The starting design was an 88-residue helical minibinder, modelled with its first, third and fourth helices against a carrier domain-containing protein from Streptomyces.

Target: MEQVRSWLLARNPEVTAIGWDEDLIDSRLIDSLDFPQLLLLLEELAGHELELTAENVVGFRTLRGIRDTVLADTLGTDAVSHE

Starting binder: SSKSFEERKKEVEKLMEKYPEIEKRLDKEGLPENIELVLEAFKELAEKTGNPTAAALAAWGYVAKRAPKEKEEEYTKEIFELYEKLKQ

Predicted complex (target, then binder):
Amino acid sequence: MEQVRSWLLARNPEVTAIGWDEDLIDSRLIDSLDFPQLLLLLEELAGHELELTAENVVGFRTLRGIRDTVLADTLGTDAVSHE
Amino acid sequence: SSKSFEERKKEVEKLMEKYPEIEKRLDKEGLPENIELVLEAFKELAEKTGNPTAAALAAWGYVAKRAPKEKEEEYTKEIFELYEKLKQ
């Protein structure tokens, strides 16, 4: 997640820190055009395409939600293997 | 078959080139009154870029920023219903 935080800070030079539960949209730290770029970054970090749904996309409002979405997708693959 | 990361990167770059003009058009019409325009724009982006996932996220980002909170869930569902059809 530090790569996502760094990416957001680079795009918002007046911002020095981003909280885990800070709403990225309401704080204007991310715009609608930024989400496709964020998706590329997340898929590169995950090493595979992410499955997005109406249910999980709402988590993209916060760094914690983004982390949890990527972890759930990765762990879902691993969890299937464990079982 | 799956696209390479480099291919998906080019699709997102194309979306980034096309999106600002579409955003300006959508802002003139106002989201609460014109979810159909948002869905049309999403479909256009998906078709022109070949990346419906990136287009769906851009559309969702637009809605999440502008829609009344009461309608955000409904509009999110509409976007992803169209997304499921486009990715088939």

On binder helix 1, F5, K9, V12, L15 and M16 covered a strip formed by target L33, P36, Q37, L40 and E44. Binder R8 made salt bridges to target E43 and E49, and binder Y19 hydrogen-bonded to target S32. From helix 3, L57 and W60 rested on the hydrophobic surface around target F35, while K65 paired with target D31. Helix 4 set F80 against target L52, T53, A54 and V57.

All structures and binding effects described here came from computation, and none was measured. Each round applied one or two swaps to the baseline, the best design up to that point.

## Round 1: positions 53 and 83

T53→W and Y83→W together were predicted to be harmful and were dropped. On helix 3, T53 had touched target L39 and L52, but tryptophan kept only L52. On helix 4, W83 lost the tyrosine's faint contact with target L52. The larger rings had found no additional partners.

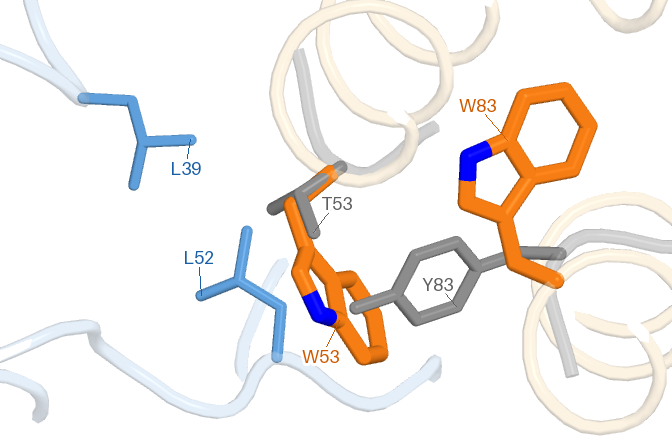
T53→W and Y83→W beside target L39 and L52, with old side chains in gray, new ones in orange and target residues in blue. The close-ups each come from a single predicted structure, whose polar contacts are dashed; some don't hold up in repeat predictions, and the text doesn't count them.

## Round 2: positions 19 and 84

Y19→M with E84→Q was predicted to be harmless but no improvement, so the baseline stood. Methionine stayed against target L33 while giving up the packing and hydrogen bond with S32, which suggested that this bond was dispensable. Position 84, on helix 4, only grazed target L52 in either form.

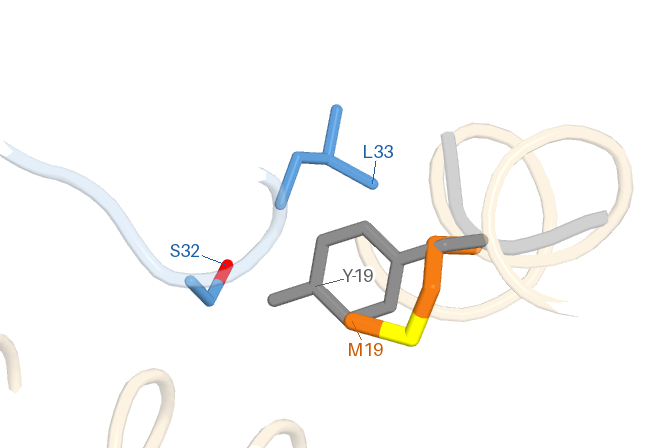
Y19→M near target S32 and L33.

## Round 3: positions 9 and 61

With K9→L and G61→T, the modelled interface deteriorated, and neither swap was kept. Leucine lay against target L40 as lysine had. On helix 3, glycine had scarcely reached target S32 and F35, whereas threonine met both, along with D31. Nearby, the binder gained backbone hydrogen bonds to target S32, but its A58 left target P36. These mixed changes did not identify the cause.

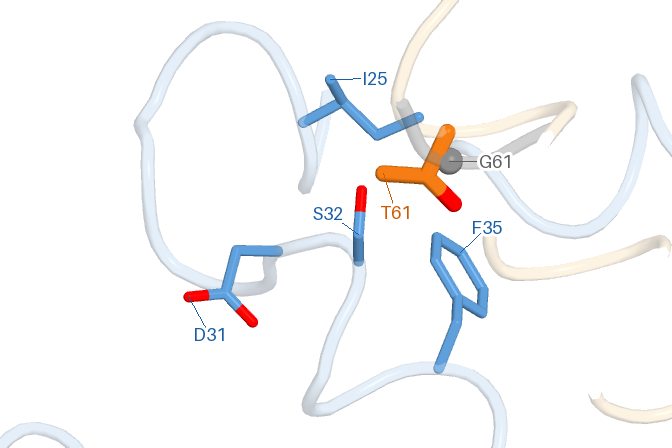
G61→T among target I25, D31, S32 and F35.

## Round 4: positions 42 and 65

F42→M and K65→R were computed to be favorable, and both entered the baseline. Arginine preserved the lysine's contact with target I25 and its salt bridge to D31, and it also settled against target R28. Despite their like charges, arginines can stack through their flat guanidinium groups, which may have helped here. Position 42, on helix 2, had no lasting target contact, although an effect through the binder's fold remained possible.

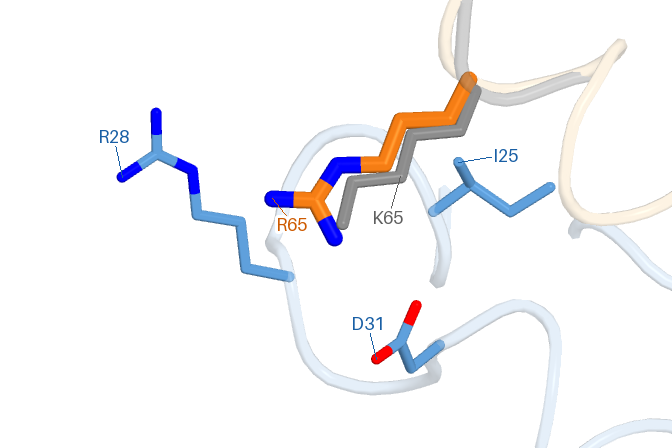
K65→R with target I25, R28 and D31.

## Round 5: positions 60 and 80

The design carrying W60→M and F80→I was expected to be a weaker binder and was set aside. Tryptophan had spanned target I25, F35, V57, V58 and F60, of which methionine reached only V57. Isoleucine at 80 held target L52 and V57 but lost T53 and A54. Removing either broad aromatic ring could have accounted for the decline.

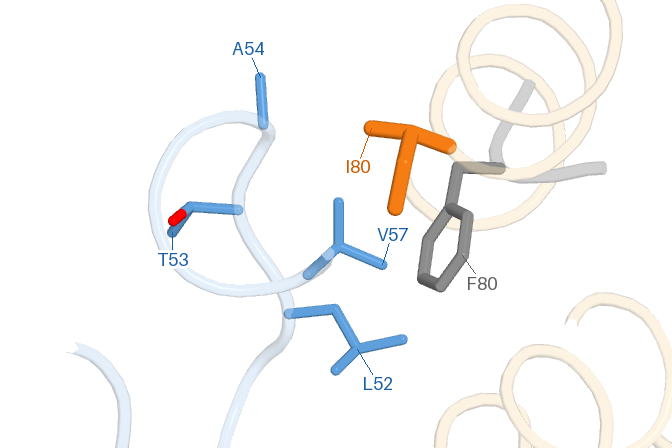
F80→I facing target L52, T53, A54 and V57.

## Round 6: position 1

S1→E was computed to be unfavorable and was not retained. Neither residue, at the binder's N-terminal tip, made a stable contact with the target. Elsewhere, binder K69 gained a salt bridge to target D26 while approaching the like-charged target R61. The contacts offered no clear explanation.

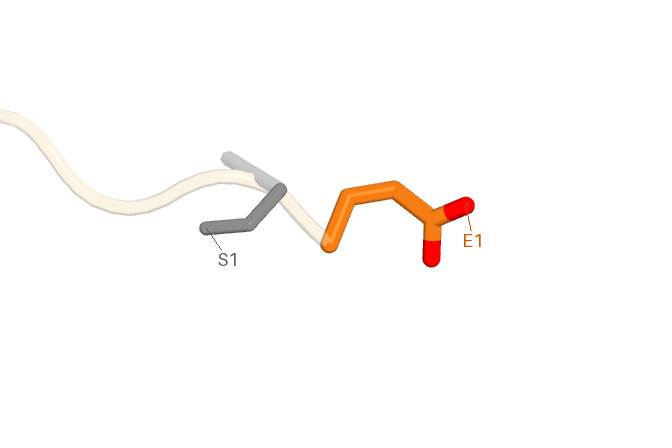
S1→E, with the old binder laid onto the new pose and no target residue close enough to draw.

## Round 7: position 54

A54→L was predicted to be harmful, so alanine stayed. Both side chains reached from helix 3 to target P36, and leucine found no further partner. Its bulk may have been awkward beside the proline, but other binder residues gained contacts, leaving the reason uncertain.

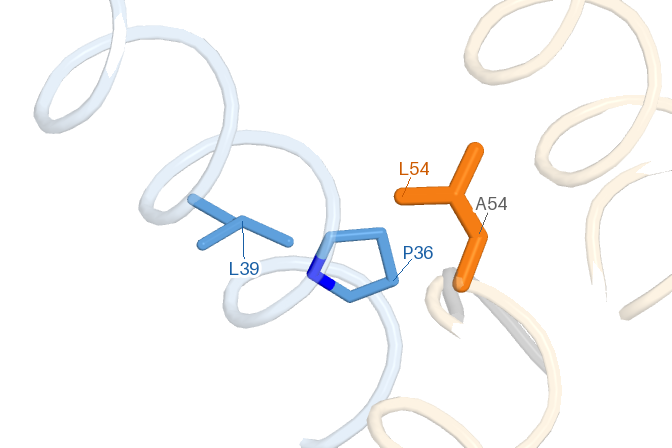
A54→L next to target P36 and L39.

## Round 8: position 8

After R8→M, the modelled interface deteriorated, and the baseline kept its arginine. The salt bridges to target E43 and E49 disappeared, and methionine merely brushed those residues and L40. Binder K9 also lost its hold on target L40. This acidic patch appeared to need a positive charge, which a long neutral chain could not supply.

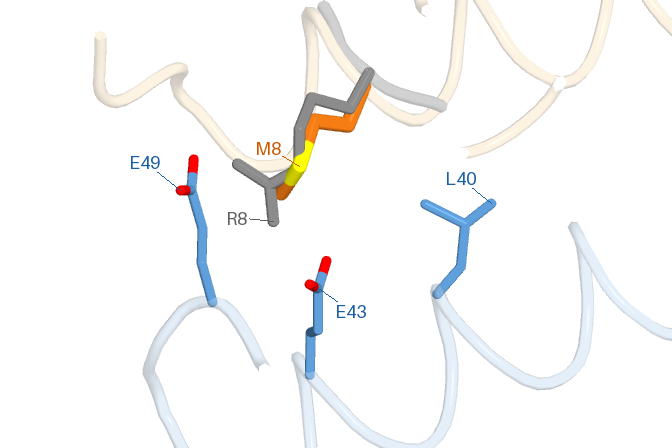
R8→M opposite target L40, E43 and E49.

## Round 9: position 19

Y19→V was expected to give a weaker binder and was discarded. Valine still touched target L33 but could not hydrogen-bond to S32. Methionine had lost that bond in round 2 without a net penalty, so valine's short reach or its poorer fit to a helix may have mattered more.

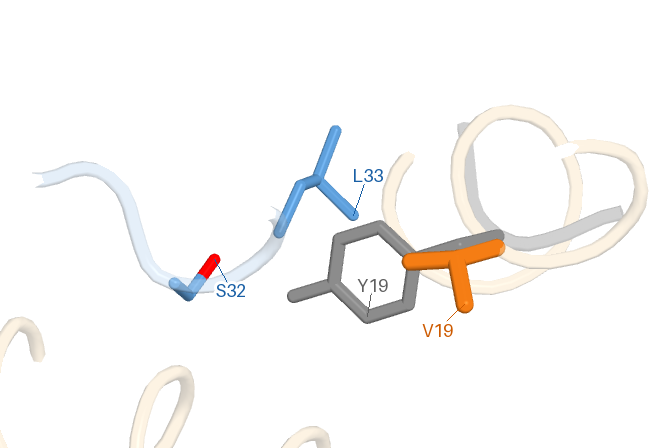
Y19→V beside target S32 and L33.

## Round 10: positions 80 and 83

The pair F80→I and Y83→F was computed to be unfavorable and went no further. F83 sat more firmly on target L52 than tyrosine had, but I80 lost target V57, and binder T76 slipped off target A54. As in round 5, isoleucine covered less of this patch than phenylalanine, though neither round tested it alone.

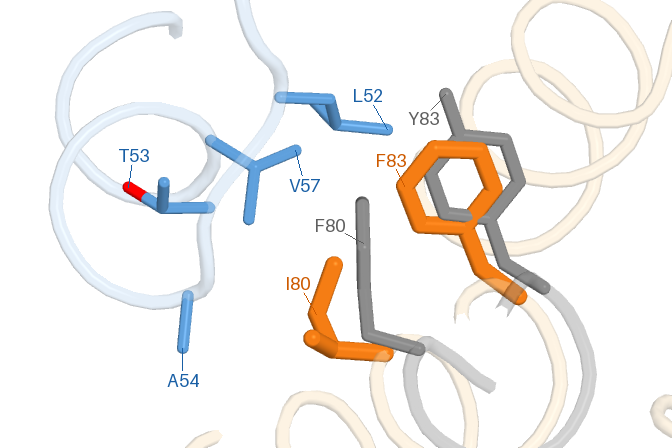
F80→I and Y83→F with target L52, T53, A54 and V57.

## Round 11: position 64

With A64→M, the modelled interface improved, and the swap was carried forward. A backbone hydrogen bond to target R61 gave way to side-chain packing against target I25. The flexible methionine probably extended the hydrophobic surface of helix 3. Binder K69 also paired with target D26, but that bridge had appeared in unfavorable designs too.

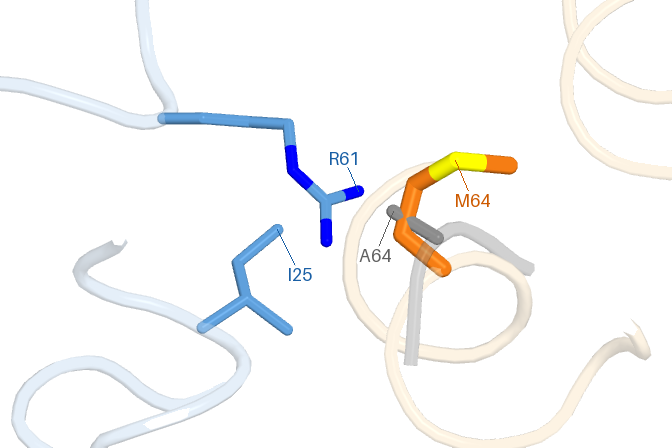
A64→M near target I25 and R61.

## Round 12: positions 16 and 60

M16→A plus W60→Y was computed to be about neutral, leaving the baseline unchanged. Alanine retained target L33 but no longer reached Q37. Tyrosine held target F35 and V57, released I25, V58 and F60, and picked up R61. A smaller ring with a polar tip thus seemed tolerable, at least in this pairing.

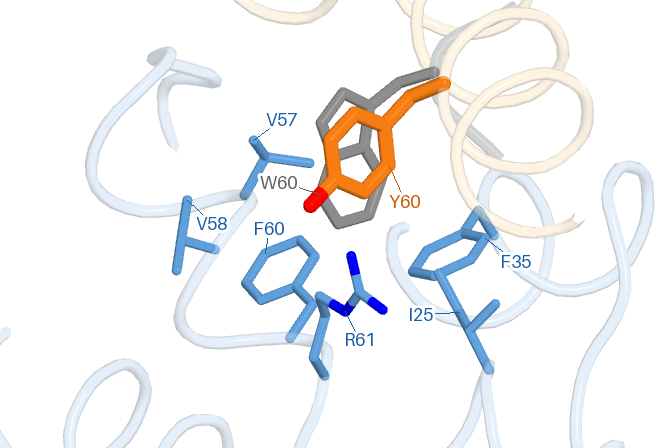
W60→Y among target I25, F35, V57, V58, F60 and R61.

## Round 13: position 60

On its own, W60→F was predicted to be harmful and was not adopted. Like tyrosine, phenylalanine kept target F35 and V57 while losing I25, V58 and F60, but it gained nothing at R61. The comparison suggested that tyrosine's hydroxyl helped make up for the smaller ring.

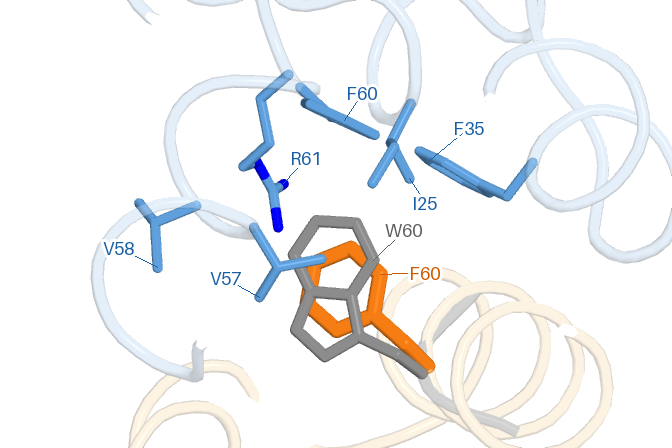
W60→F among target I25, F35, V57, V58, F60 and R61.

## Round 14: positions 62 and 72

Y62→Q with E72→Q was expected to make a weaker binder, and both were dropped. Position 62, on helix 3, lost its backbone hydrogen bond to target S32. Neutralizing E72 on helix 4 removed a salt bridge to target R61. Binder A54 and R65 also lost packing on target P36 and I25, respectively, so the cost could not be traced to one interaction.

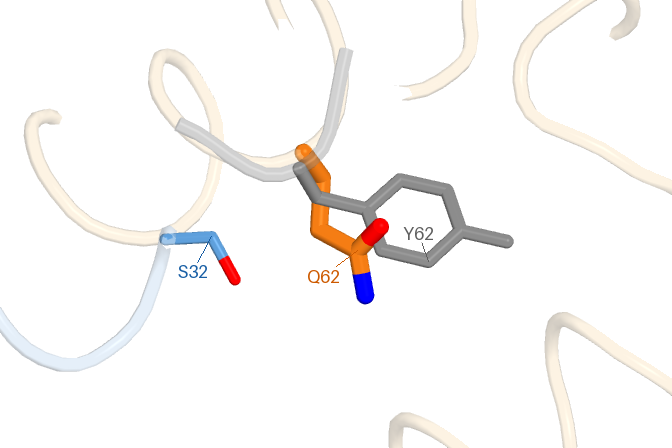
Y62→Q beside target S32.

## Round 15: position 61

G61→T alone was predicted to be harmless, with no gain to carry forward. Threonine again filled the space by target D31, S32 and F35, and binder A58 engaged target S32. However, binder W60 lost target V58 and binder R65 stopped packing on target R28, so gains and losses may have cancelled. This hinted that K9→L had been the liability in round 3, although the baseline had since changed.

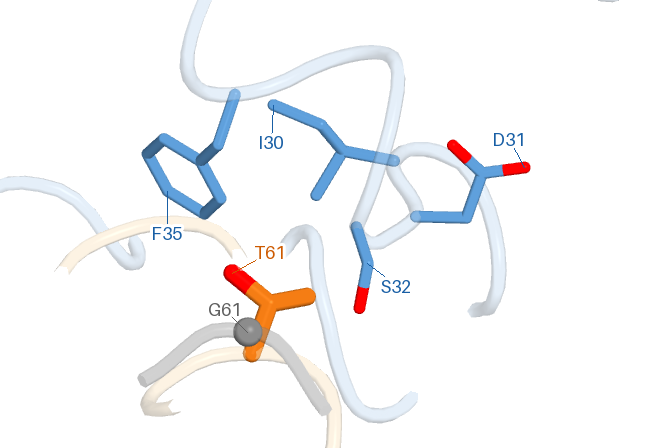
G61→T with target I30, D31, S32 and F35.

## Round 16: positions 64 and 65

Under M64→I and R65→Y, the modelled interface deteriorated, and the baseline held. Isoleucine still met target I25. Tyrosine lay against target I25, D31 and S32 and hydrogen-bonded to the backbone of I30, but gave up the D31 salt bridge and the R28 contact. Either the lost charge or the β-branched isoleucine within a helix could have been responsible.

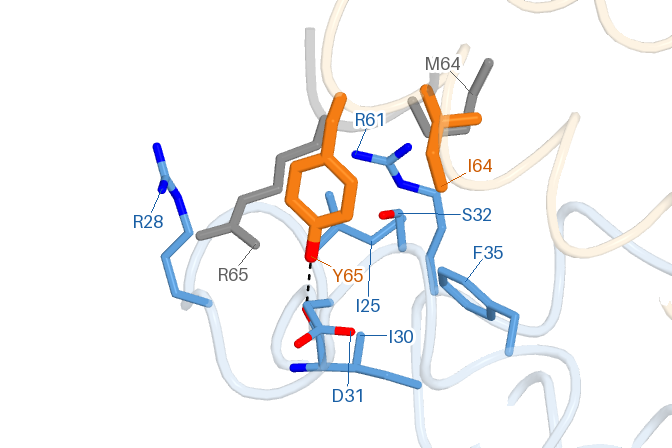
M64→I and R65→Y near target I25, R28, I30, D31 and S32.

## Round 17: positions 60 and 61

W60→Y together with G61→N was predicted to be helpful, and both joined the baseline. Tyrosine lost target V58 and F60 but kept I25, F35 and V57, and it both packed against and hydrogen-bonded to target R61. Where glycine had made little contact, asparagine met target I25, D31 and S32 and hydrogen-bonded to the S32 backbone. These polar groups appeared to suit the rim of the hydrophobic patch, even though binder E72 lost its salt bridge to target R61. Neither swap was tested alone.

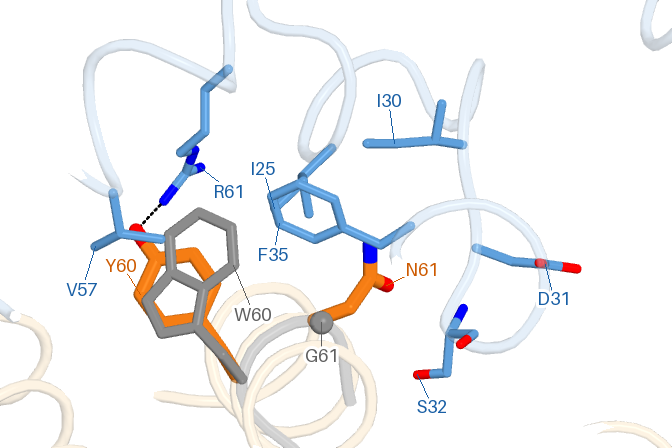
W60→Y and G61→N among target I25, D31, S32, F35, V57 and R61.

## Round 18: positions 15 and 76

L15→Y and T76→M were computed to be strongly unfavorable and were rejected. Tyrosine pressed on target P36, which leucine had only skimmed, while methionine lost target A54 and hardly reached V57. On helix 3, contacts were traded: binder L57 left target P36 and binder Y60 left target F35, as others formed. The added bulk may have shifted how the binder sat, though the contacts did not fully explain so large a decline.

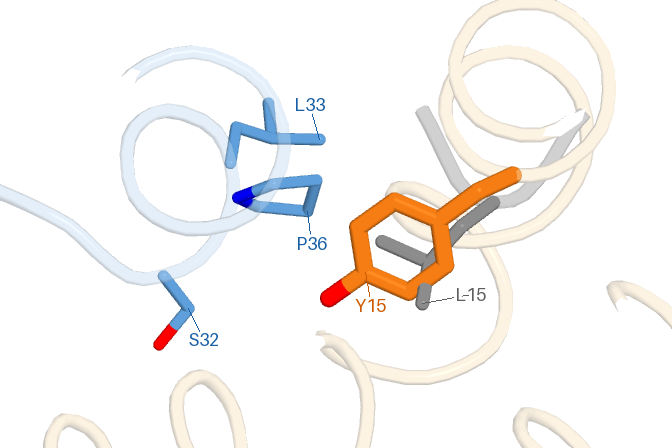
L15→Y beside target S32, L33 and P36.

## The final design

The best design was the one from round 17, carrying F42→M, W60→Y, G61→N, A64→M and K65→R. It was expected to be a far stronger binder than the start, and its interface was predicted with confidence.

Final binder: SSKSFEERKKEVEKLMEKYPEIEKRLDKEGLPENIELVLEAMKELAEKTGNPTAAALAAYNYVMRRAPKEKEEEYTKEIFELYEKLKQ

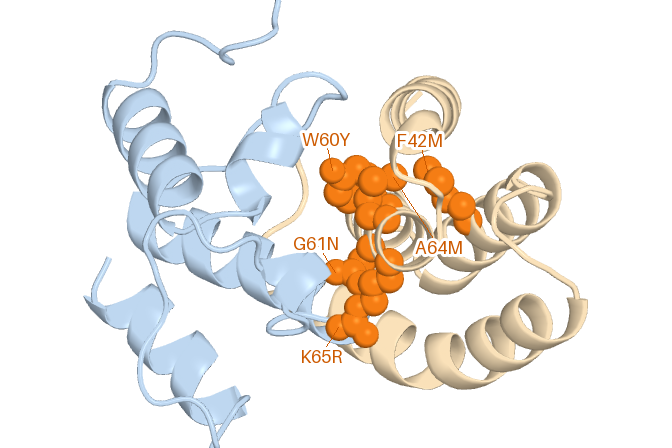
The whole final complex, with the target in pale blue, the binder in pale orange and side chains that differ from the start as orange spheres.

## What this target wanted

The predictions favored a hydrophobic center bordered by well-placed polar groups. On binder helix 3, L57 covered target F35, P36, L39 and L52. Position 60 did best as tryptophan or tyrosine, especially tyrosine paired with N61, giving hydrogen bonds to target R61 and S32. Methionine suited position 64 beside target I25, and the favored designs had arginine at 65 near target R28 and D31.

On the binder's flanks, the predictions favored a positive charge at 8 facing target E43 and E49, a small residue at 54 against target P36, and a long side chain at 19 over target L33. Binder F5, K9, V12 and M16 maintained the helix 1 contact, and aromatic F80 covered the patch around target L52 and V57.

Single swaps argued against methionine at binder position 8, valine at 19, leucine at 54, phenylalanine at 60 and, for unclear reasons, glutamate at 1. Paired swaps gave less specific warnings against shrinking F80, removing the charge at 65 or 72, and adding bulk at 53 and 83. The predictions disfavored most of all the enlargement of 15 and 76 together.